# Design review of a minibinder against Acrasis kona RacM

Target, the Rho-related protein RacM: MSGTCSILVTGAKLSGKTSFIRTLADGKFPRGIVQSRFNFKGETYFGDRKREFQFIDTTASDEFFGSNQELLYNNDIIMMLFSIDKKEELMYIKNELMTQLKTKITNNPAFFIVATKSDETDRIPEEVISKTFADDGVKFFEISSRFNEGVQELFNEALAIKFGAPVRVVQQKNERASSKTCKQQ

Starting binder: MRRRRLRVRTRDETFEAYDDDDDDDDASRYTVVDIGDDGWYRFARYEDGDDPVVRLYPPGDDVTIEE

In silico complex, binder last:
């Protein structure tokens, strides 16, 4: 339970990997073209405890699976990003990326499937996405880095994989169950 | 420099940070305070050649900033 929660962010090209990481680190969506890989380390309160974490960005290139394979092996979570309006990216995750990762990785990280750009109107139905990954033992999330939606929920779920659920402070404040609004669907 | 020094108190530590100011870009030696669009406090240190280190604190009672 102690230690650093290590989160690798990979996925389809142009799916917003670096924009997501920068949005969390900076608290605002980057305004220009985001081309550079962006890692960061940090700490946050998670329940009553202060917890350390790091994000490892992959580049849009295939170099990560060639020369930097060491970075695959010590992560608690691997997030696989795709654009919610791009079926070819969804199929890349399902048919190519996930297979490659599961073949190479032996330390049993949690795999998250993350649909980005959730504010797009011509989007893949959630039911299609769920069915695509139904047998793969993954958790699915939707985010919009541009509108900062779902990003904190995704981050909190990743921390919970490493550290367990955050309790106590929220429960004391939530004696009335109706006050728990962050779970709204 | 006109950077304003702030004392940050969390549940378990106290540290110094500085306003994000309009000076040059060489803030890498200092912890800089920023508040994101999500309302969270960010205390960031950017260093040449290293990954940035960011402390993320939710809005609420866990963080006190004193001038």
């Amino acid at each position: 339970m102690s230690g650093t929660c290590s989160i690798l962010v990979t996925g389809a090209k142009l799916s917003g990997k670096t924009s997501f990481i920068r949005t969390l680190a900076d608290g605002k969506f980057p305004r220009g073209i985001v081309q550079s890989r962006f890692n960061f380390k940090g700490e946050t309160y998670f329940g009553d405890r202060k917890r350390e974490f790091q994000f490892i960005d992959t580049t849009a290139s295939d170099e990560f699976f060639g020369s930097n394979q060491e970075l695959l092996y010590n992560n608690d979570i691997i997030m696989m990003l795709f654009s919610i309006d791009k079926k070819e990216e969804l199929m890349y995750i399902k048919n190519e990326l996930m297979t490659q990762l599961k073949t190479k990785i032996t330390n049993n990280p949690a795999f998250f499937i993350v649909a980005t750009k959730s504010d797009e109107t011509d989007r893949i139905p959630e039911e299609v996405i769920s069915k695509t990954f139904a047998d793969d033992g993954v958790k699915f999330f939707e985010i919009s880095s541009r509108f900062n939606e779902g990003v904190q929920e995704l981050f909190n779920e990743a921390l919970a994989i490493k550290f367990g659920a955050p309790v106590r402070v929220v429960q004391q404040k939530n004696e009335r169950a109706s006050s728990k609004t962050c779970k709204q669907q | 420099m006109r950077r304003r020094r702030l004392r940050v108190r969390t549940r378990d530590e106290t540290f110094e940070a500085y306003d994000d100011d309009d000076d040059d870009d060489d803030a890498s030696r200092y912890t800089v305070v920023d508040i994101g669009d999500d309302g969270w406090y960010r205390f960031a240190r950017y260093e040449d050649g290293d990954d940035p280190v960011v402390r993320l604190y939710p809005p609420g009672d866990d963080v006190t900033i004193e001038e």

Every structure and effect on binding described here was computed, not measured.

## R11K/D12G/E13V/D37R

R11K/D12G/E13V/D37R sharply lowered predicted affinity, so the starting binder remained the reference, the best design so far. Binder D12 and E13 had formed salt bridges with target K50, while R11 engaged target Y45 and D37 bonded backbone to backbone with target G27. The mutant could not be placed reliably, but removing both partners of K50 plausibly hurt.

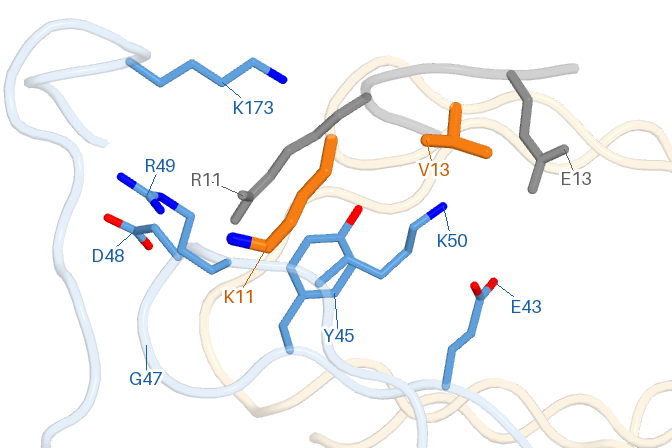
R11K and E13V near target Y45 and K50, with old side chains gray, new ones orange and target residues blue. In every panel, a dashed line is a polar contact in that particular model; the description keeps to bonds found in a majority of the models.

## L6Y/D34T/V53N/L56M

L6Y/D34T/V53N/L56M made a better predicted binder, which became the reference. On binder strand 5, M56 kept leucine's backbone bonds and its contact with target L24 and F53, but traded target F155 for F40. Flexible methionine may have suited this hydrophobic patch, although it was not tested alone. Binder positions 34 and 53 only grazed the target, and 6 made no lasting contact.

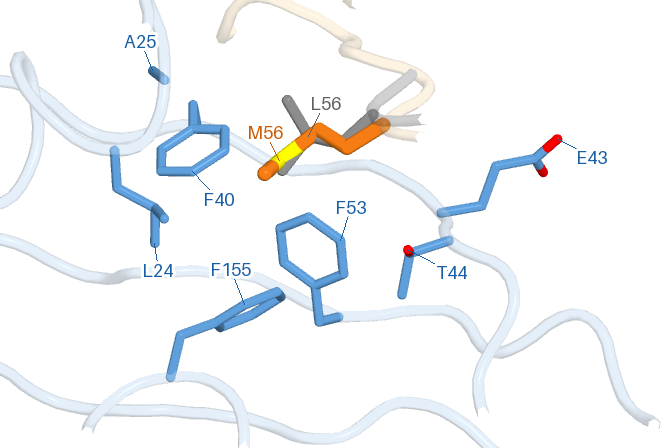
L56M among target L24, F40, F53 and F155.

## R11Q/G36L/D51E

As modelled, R11Q/G36L/D51E bound far less tightly than the reference and was dropped. No dependable complex emerged. Binder G36 had skimmed target D26 and G27, where leucine may have lacked room. The other changes could have disturbed R11 against target Y45 and D51 against target N39.

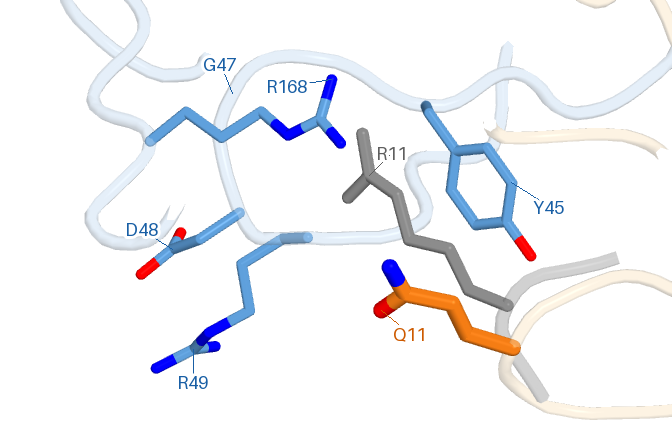
R11Q overlaid on the earlier pose, near target Y45, G47 and R168.

## R11Q/D37E/M56A

R11Q/D37E/M56A strongly disfavored predicted complex formation and was discarded. The binding mode was uncertain, but alanine could hardly have filled the space M56 occupied against target L24, F40 and F53. The two loop changes, beside target Y45 and G27, may also have contributed.

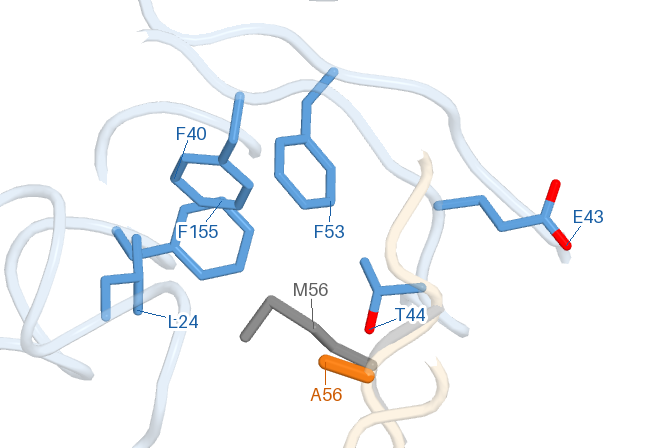
M56A overlaid on the earlier pose, among target L24, F40 and F53.

## R11G/D37R/R42L/Y57F

The R11G/D37R/R42L/Y57F mutant was computed to bind far more weakly, and the reference stood. Binder R42 had hydrogen-bonded to the backbone of target L24 and A25 at a helix end, which leucine's side chain could not do. R11 and Y57 had both rested on target Y45. Without a credible complex, the cause stayed open.

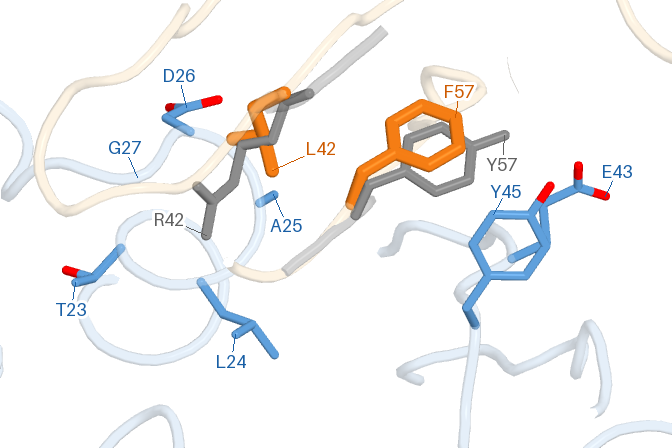
R42L and Y57F overlaid on the earlier pose, with target L24, A25 and Y45.

## E16D/V33F/Y57F

E16D/V33F/Y57F raised expected affinity and was carried forward. Binder F57 lay against target Y45 as tyrosine had, suggesting that the hydroxyl was dispensable. Positions 16 and 33 had no stable target contact before or after, and binder T10 lost its hydrogen bond and packing with Y45. These contacts did not explain the gain.

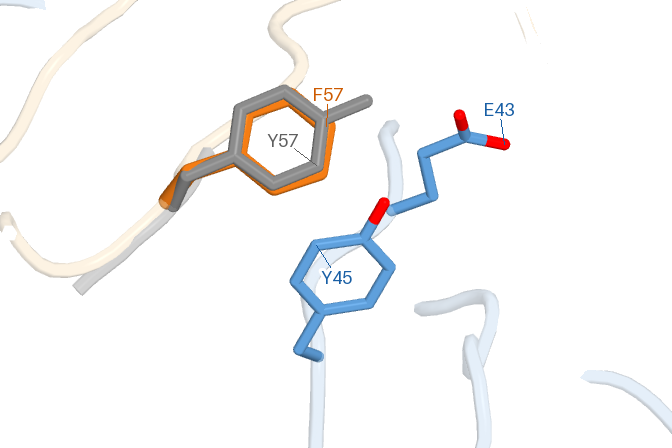
Y57F beside target E43 and Y45.

## R42K/D50V/V54Q/F57Y

R42K/D50V/V54Q/F57Y cut predicted affinity steeply and was rejected. Its placement was unreliable. D50V removed the acid that paired with target K41, and V54Q put a polar amide where valine had met target F40. Lysine at binder 42 kept the charge but perhaps not arginine's hydrogen-bonding geometry.

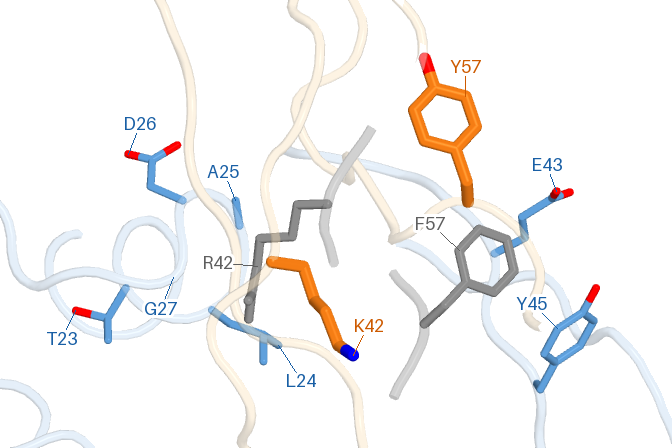
R42K and F57Y overlaid on the earlier pose, with target L24, A25 and Y45.

## R11D/D38S/P52H/F57R

R11D/D38S/P52H/F57R made a predicted binder far inferior to the reference, which was retained. Binder P52 had nestled against target F38 and F40, while R11 and F57 contacted target Y45. Histidine at 52 and arginine at 57 may have suited those rings poorly, and position 11 reversed its charge, but no trustworthy structure was available to check.

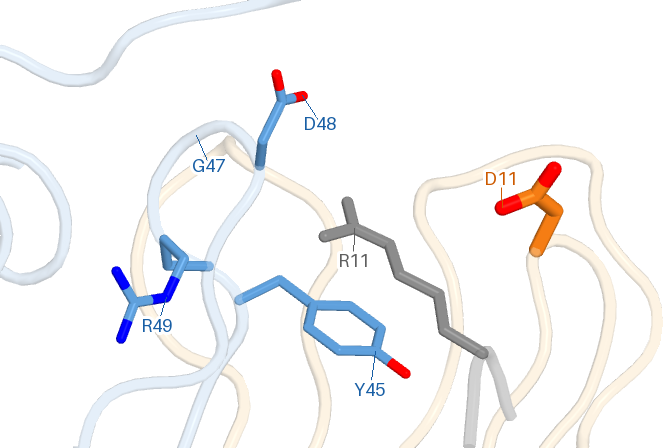
R11D overlaid on the earlier pose, near target Y45, G47 and D48.

## E13F/R42D/D51Y/F57Y

In the model, E13F/R42D/D51Y/F57Y held the target far less tightly and was set aside. It found no convincing orientation. Aspartate at binder 42 could not donate arginine's hydrogen bonds and would have faced acidic target D26, making it a likely suspect among the four changes.

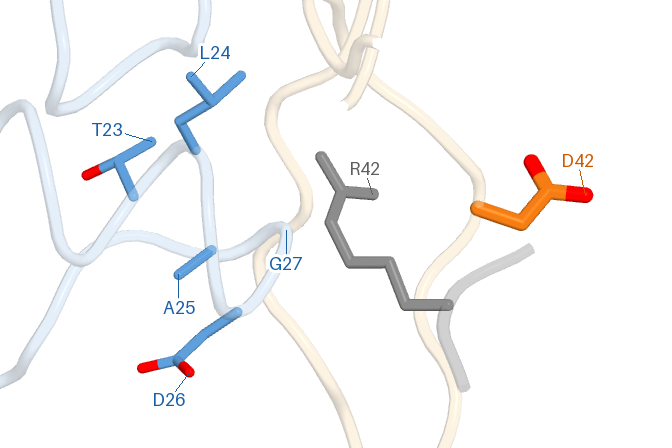
R42D overlaid on the earlier pose, beside target L24, A25 and D26.

## T10F/D38S/W40H/P52Q

T10F/D38S/W40H/P52Q weighed heavily against predicted binding and was not kept. Binder T10 and D38 had only brushed the target, whereas W40 lay against target Q152 and P52 against target F38 and F40. More polar replacements may have weakened that packing, though the mutant's arrangement was unresolved.

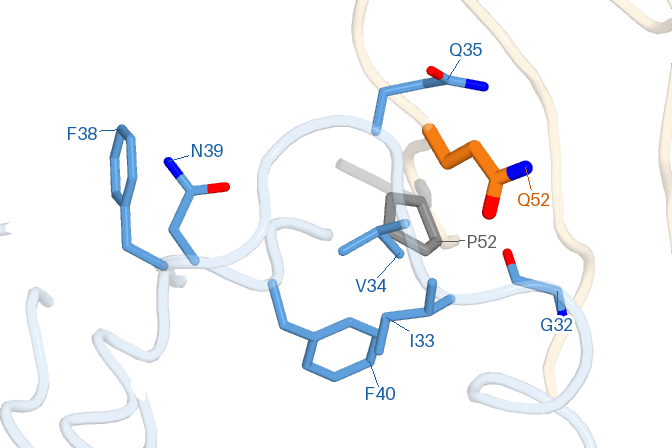
P52Q near target F38, N39 and F40.

## R11M/R42Q/V54W

The R11M/R42Q/V54W mutant bound far more weakly in the prediction, leaving the reference unchanged. It had no well-defined complex. Tryptophan may have been too bulky beside target F40, straining the backbone pairing of binder 54 with target K41 and E43. Both interface arginines were also gone.

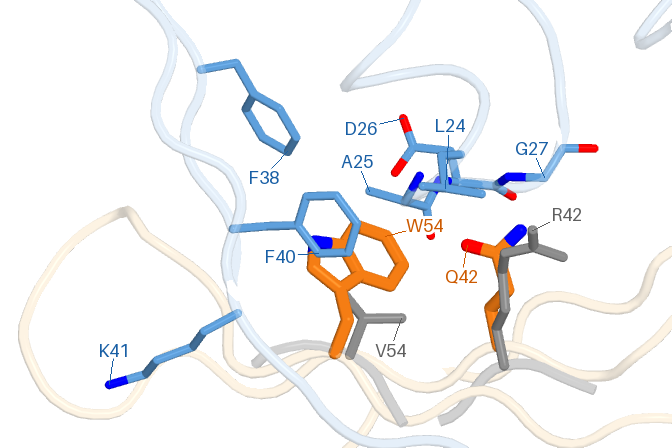
V54W and R42Q overlaid on the earlier pose, with target A25, D26 and F40.

## R11E/P52I/V54L/F57L

R11E/P52I/V54L/F57L greatly lowered expected affinity and was dropped. Binder 52, 54 and 57 stayed hydrophobic, so shape may have mattered against target F38, F40 and Y45. With the geometry uncertain, however, the new acid at binder 11, near target D48, was an equally plausible cause.

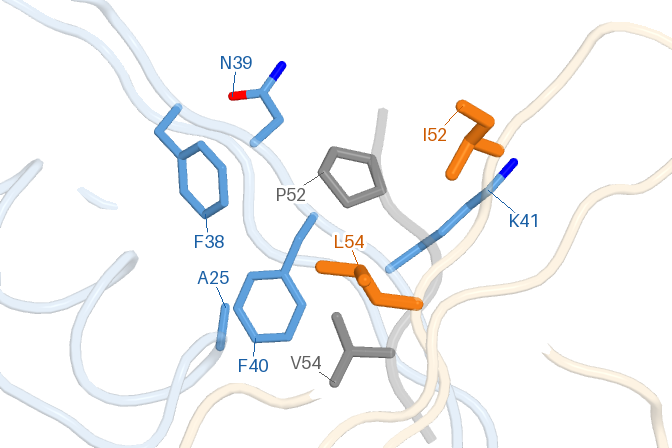
V54L and P52I overlaid on the earlier pose, near target F38, F40 and K41.

## D12T/W40M/D50Y

D12T/W40M/D50Y sent predicted affinity far down, and the reference held. The mutant lacked the acids that had paired with target K50 and K41, along with the broad ring against target Q152. Lost charge complementarity was a reasonable inference, although no reliable complex was obtained.

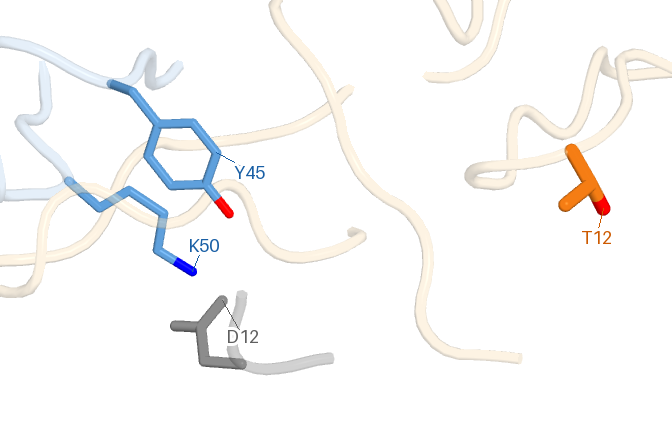
D12T overlaid on the earlier pose, beside target Y45 and K50.

## V32A/A44I/D48R

V32A/A44I/D48R made a poorer predicted binder and was not adopted. None of these binder positions had held a lasting target contact, and only I44 came to graze target A25 and D26. Elsewhere, binder R11 lost its bond to the target D48 backbone and neared the like-charged target R168, while binder D12 gained a bond to target Y45. These indirect shifts offered no clear explanation.

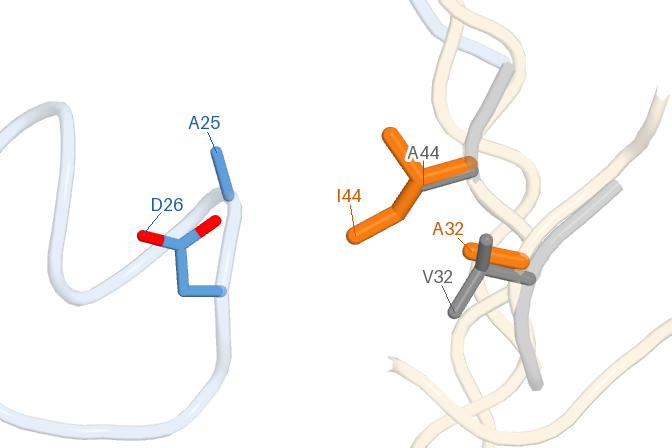
A44I and V32A, with target A25 and D26.

## E13M/D37N/P52R

As computed, E13M/D37N/P52R bound far less tightly and was rejected. Binder R52 gained a salt bridge with target D26, but approached target R22 and gave up proline's packing with target F40. N37 lost the backbone bond to target G27, M13 made no lasting contact, and binder R11 lost its hydrogen bonds. The losses apparently outweighed the new contacts.

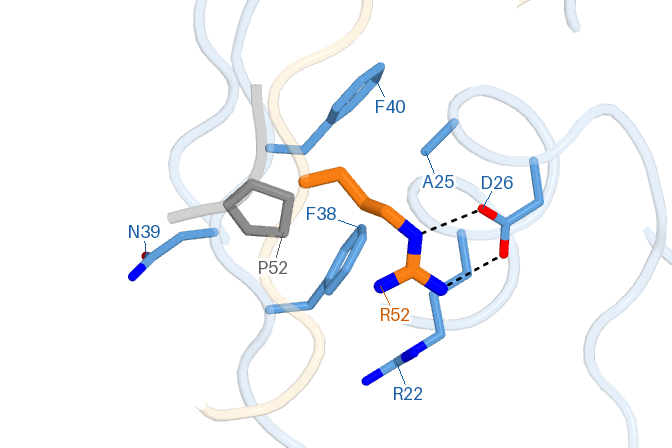
P52R among target R22, D26, F38 and F40.

## D37T/A44I/D61T

D37T/A44I/D61T favored predicted complex formation and became the reference. Binder T37 no longer leaned on target K28, but kept the backbone pairing with target G27 and added hydrogen bonds to that backbone and to target N148. Its hydroxyl, able to both donate and accept, may have driven the gain, though it was not isolated. I44 again only grazed the target, and T61 stayed clear. Binder T10 replaced R11 against target Y45.

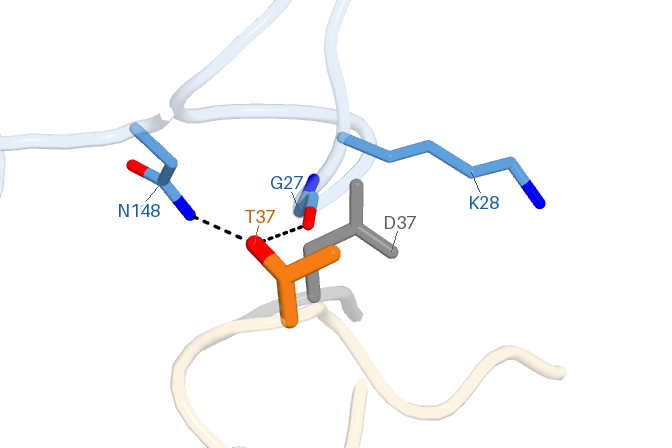
D37T beside target G27, K28 and N148.

## T14E/F15Y/D24P/R45I

The T14E/F15Y/D24P/R45I mutant was predicted to bind more tightly and was kept. None of the changed residues held a target contact before or after, so the effect was presumably indirect. Binder D20 gained a salt bridge with target K28, perhaps because P24 reshaped the binder's loop. Binder W40 regained target Q152, and R11 replaced T10 against target Y45.

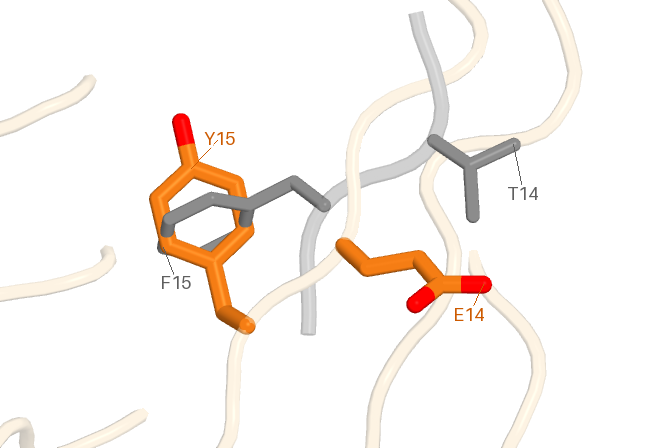
T14E and F15Y, with the old binder overlaid on the new pose and no target residue near enough to draw.

## The final design and what the predictions favored

The best design combined L6Y/D34T/V53N/L56M, E16D/V33F/Y57F, D37T/A44I/D61T and T14E/F15Y/D24P/R45I. Its predicted binding was far better than the starting binder's, and its interface was modelled with confidence.

Final binder: MRRRRYRVRTRDEEYDAYDDDDDPDDASRYTVFTIGTDGWYRFIIYEDGDDPNVRMFPPGTDVTIEE

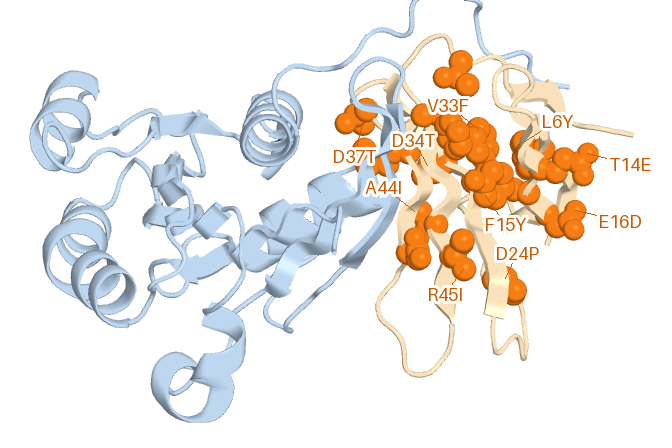
The final complex, with the target pale blue, the binder pale orange and side chains that differ from the start as orange spheres.

The predictions favored backbone pairing of binder 52, 54 and 56 with target K41 and E43, lined by nonpolar side chains. Compact P52 and V54 met target F40, flexible M56 reached target F53 and F155, and aromatic F57 lay on target Y45 along with R11 and P58.

Nearby, they favored arginine at binder 42 for the backbone of target L24 and A25, a small hydroxyl side chain at 37 for target G27 and N148, and tryptophan at 40 for target Q152. Binder acids E13, D20 and D50 matched target K50, K28 and K41, respectively, and binder R55 matched target E43.

They disfavored mutants that replaced binder R11, R42, P52 or V54, shrank M56 to alanine, or removed the acids paired with target lysines. Because every mutant carried several changes, these preferences were inferred from combinations.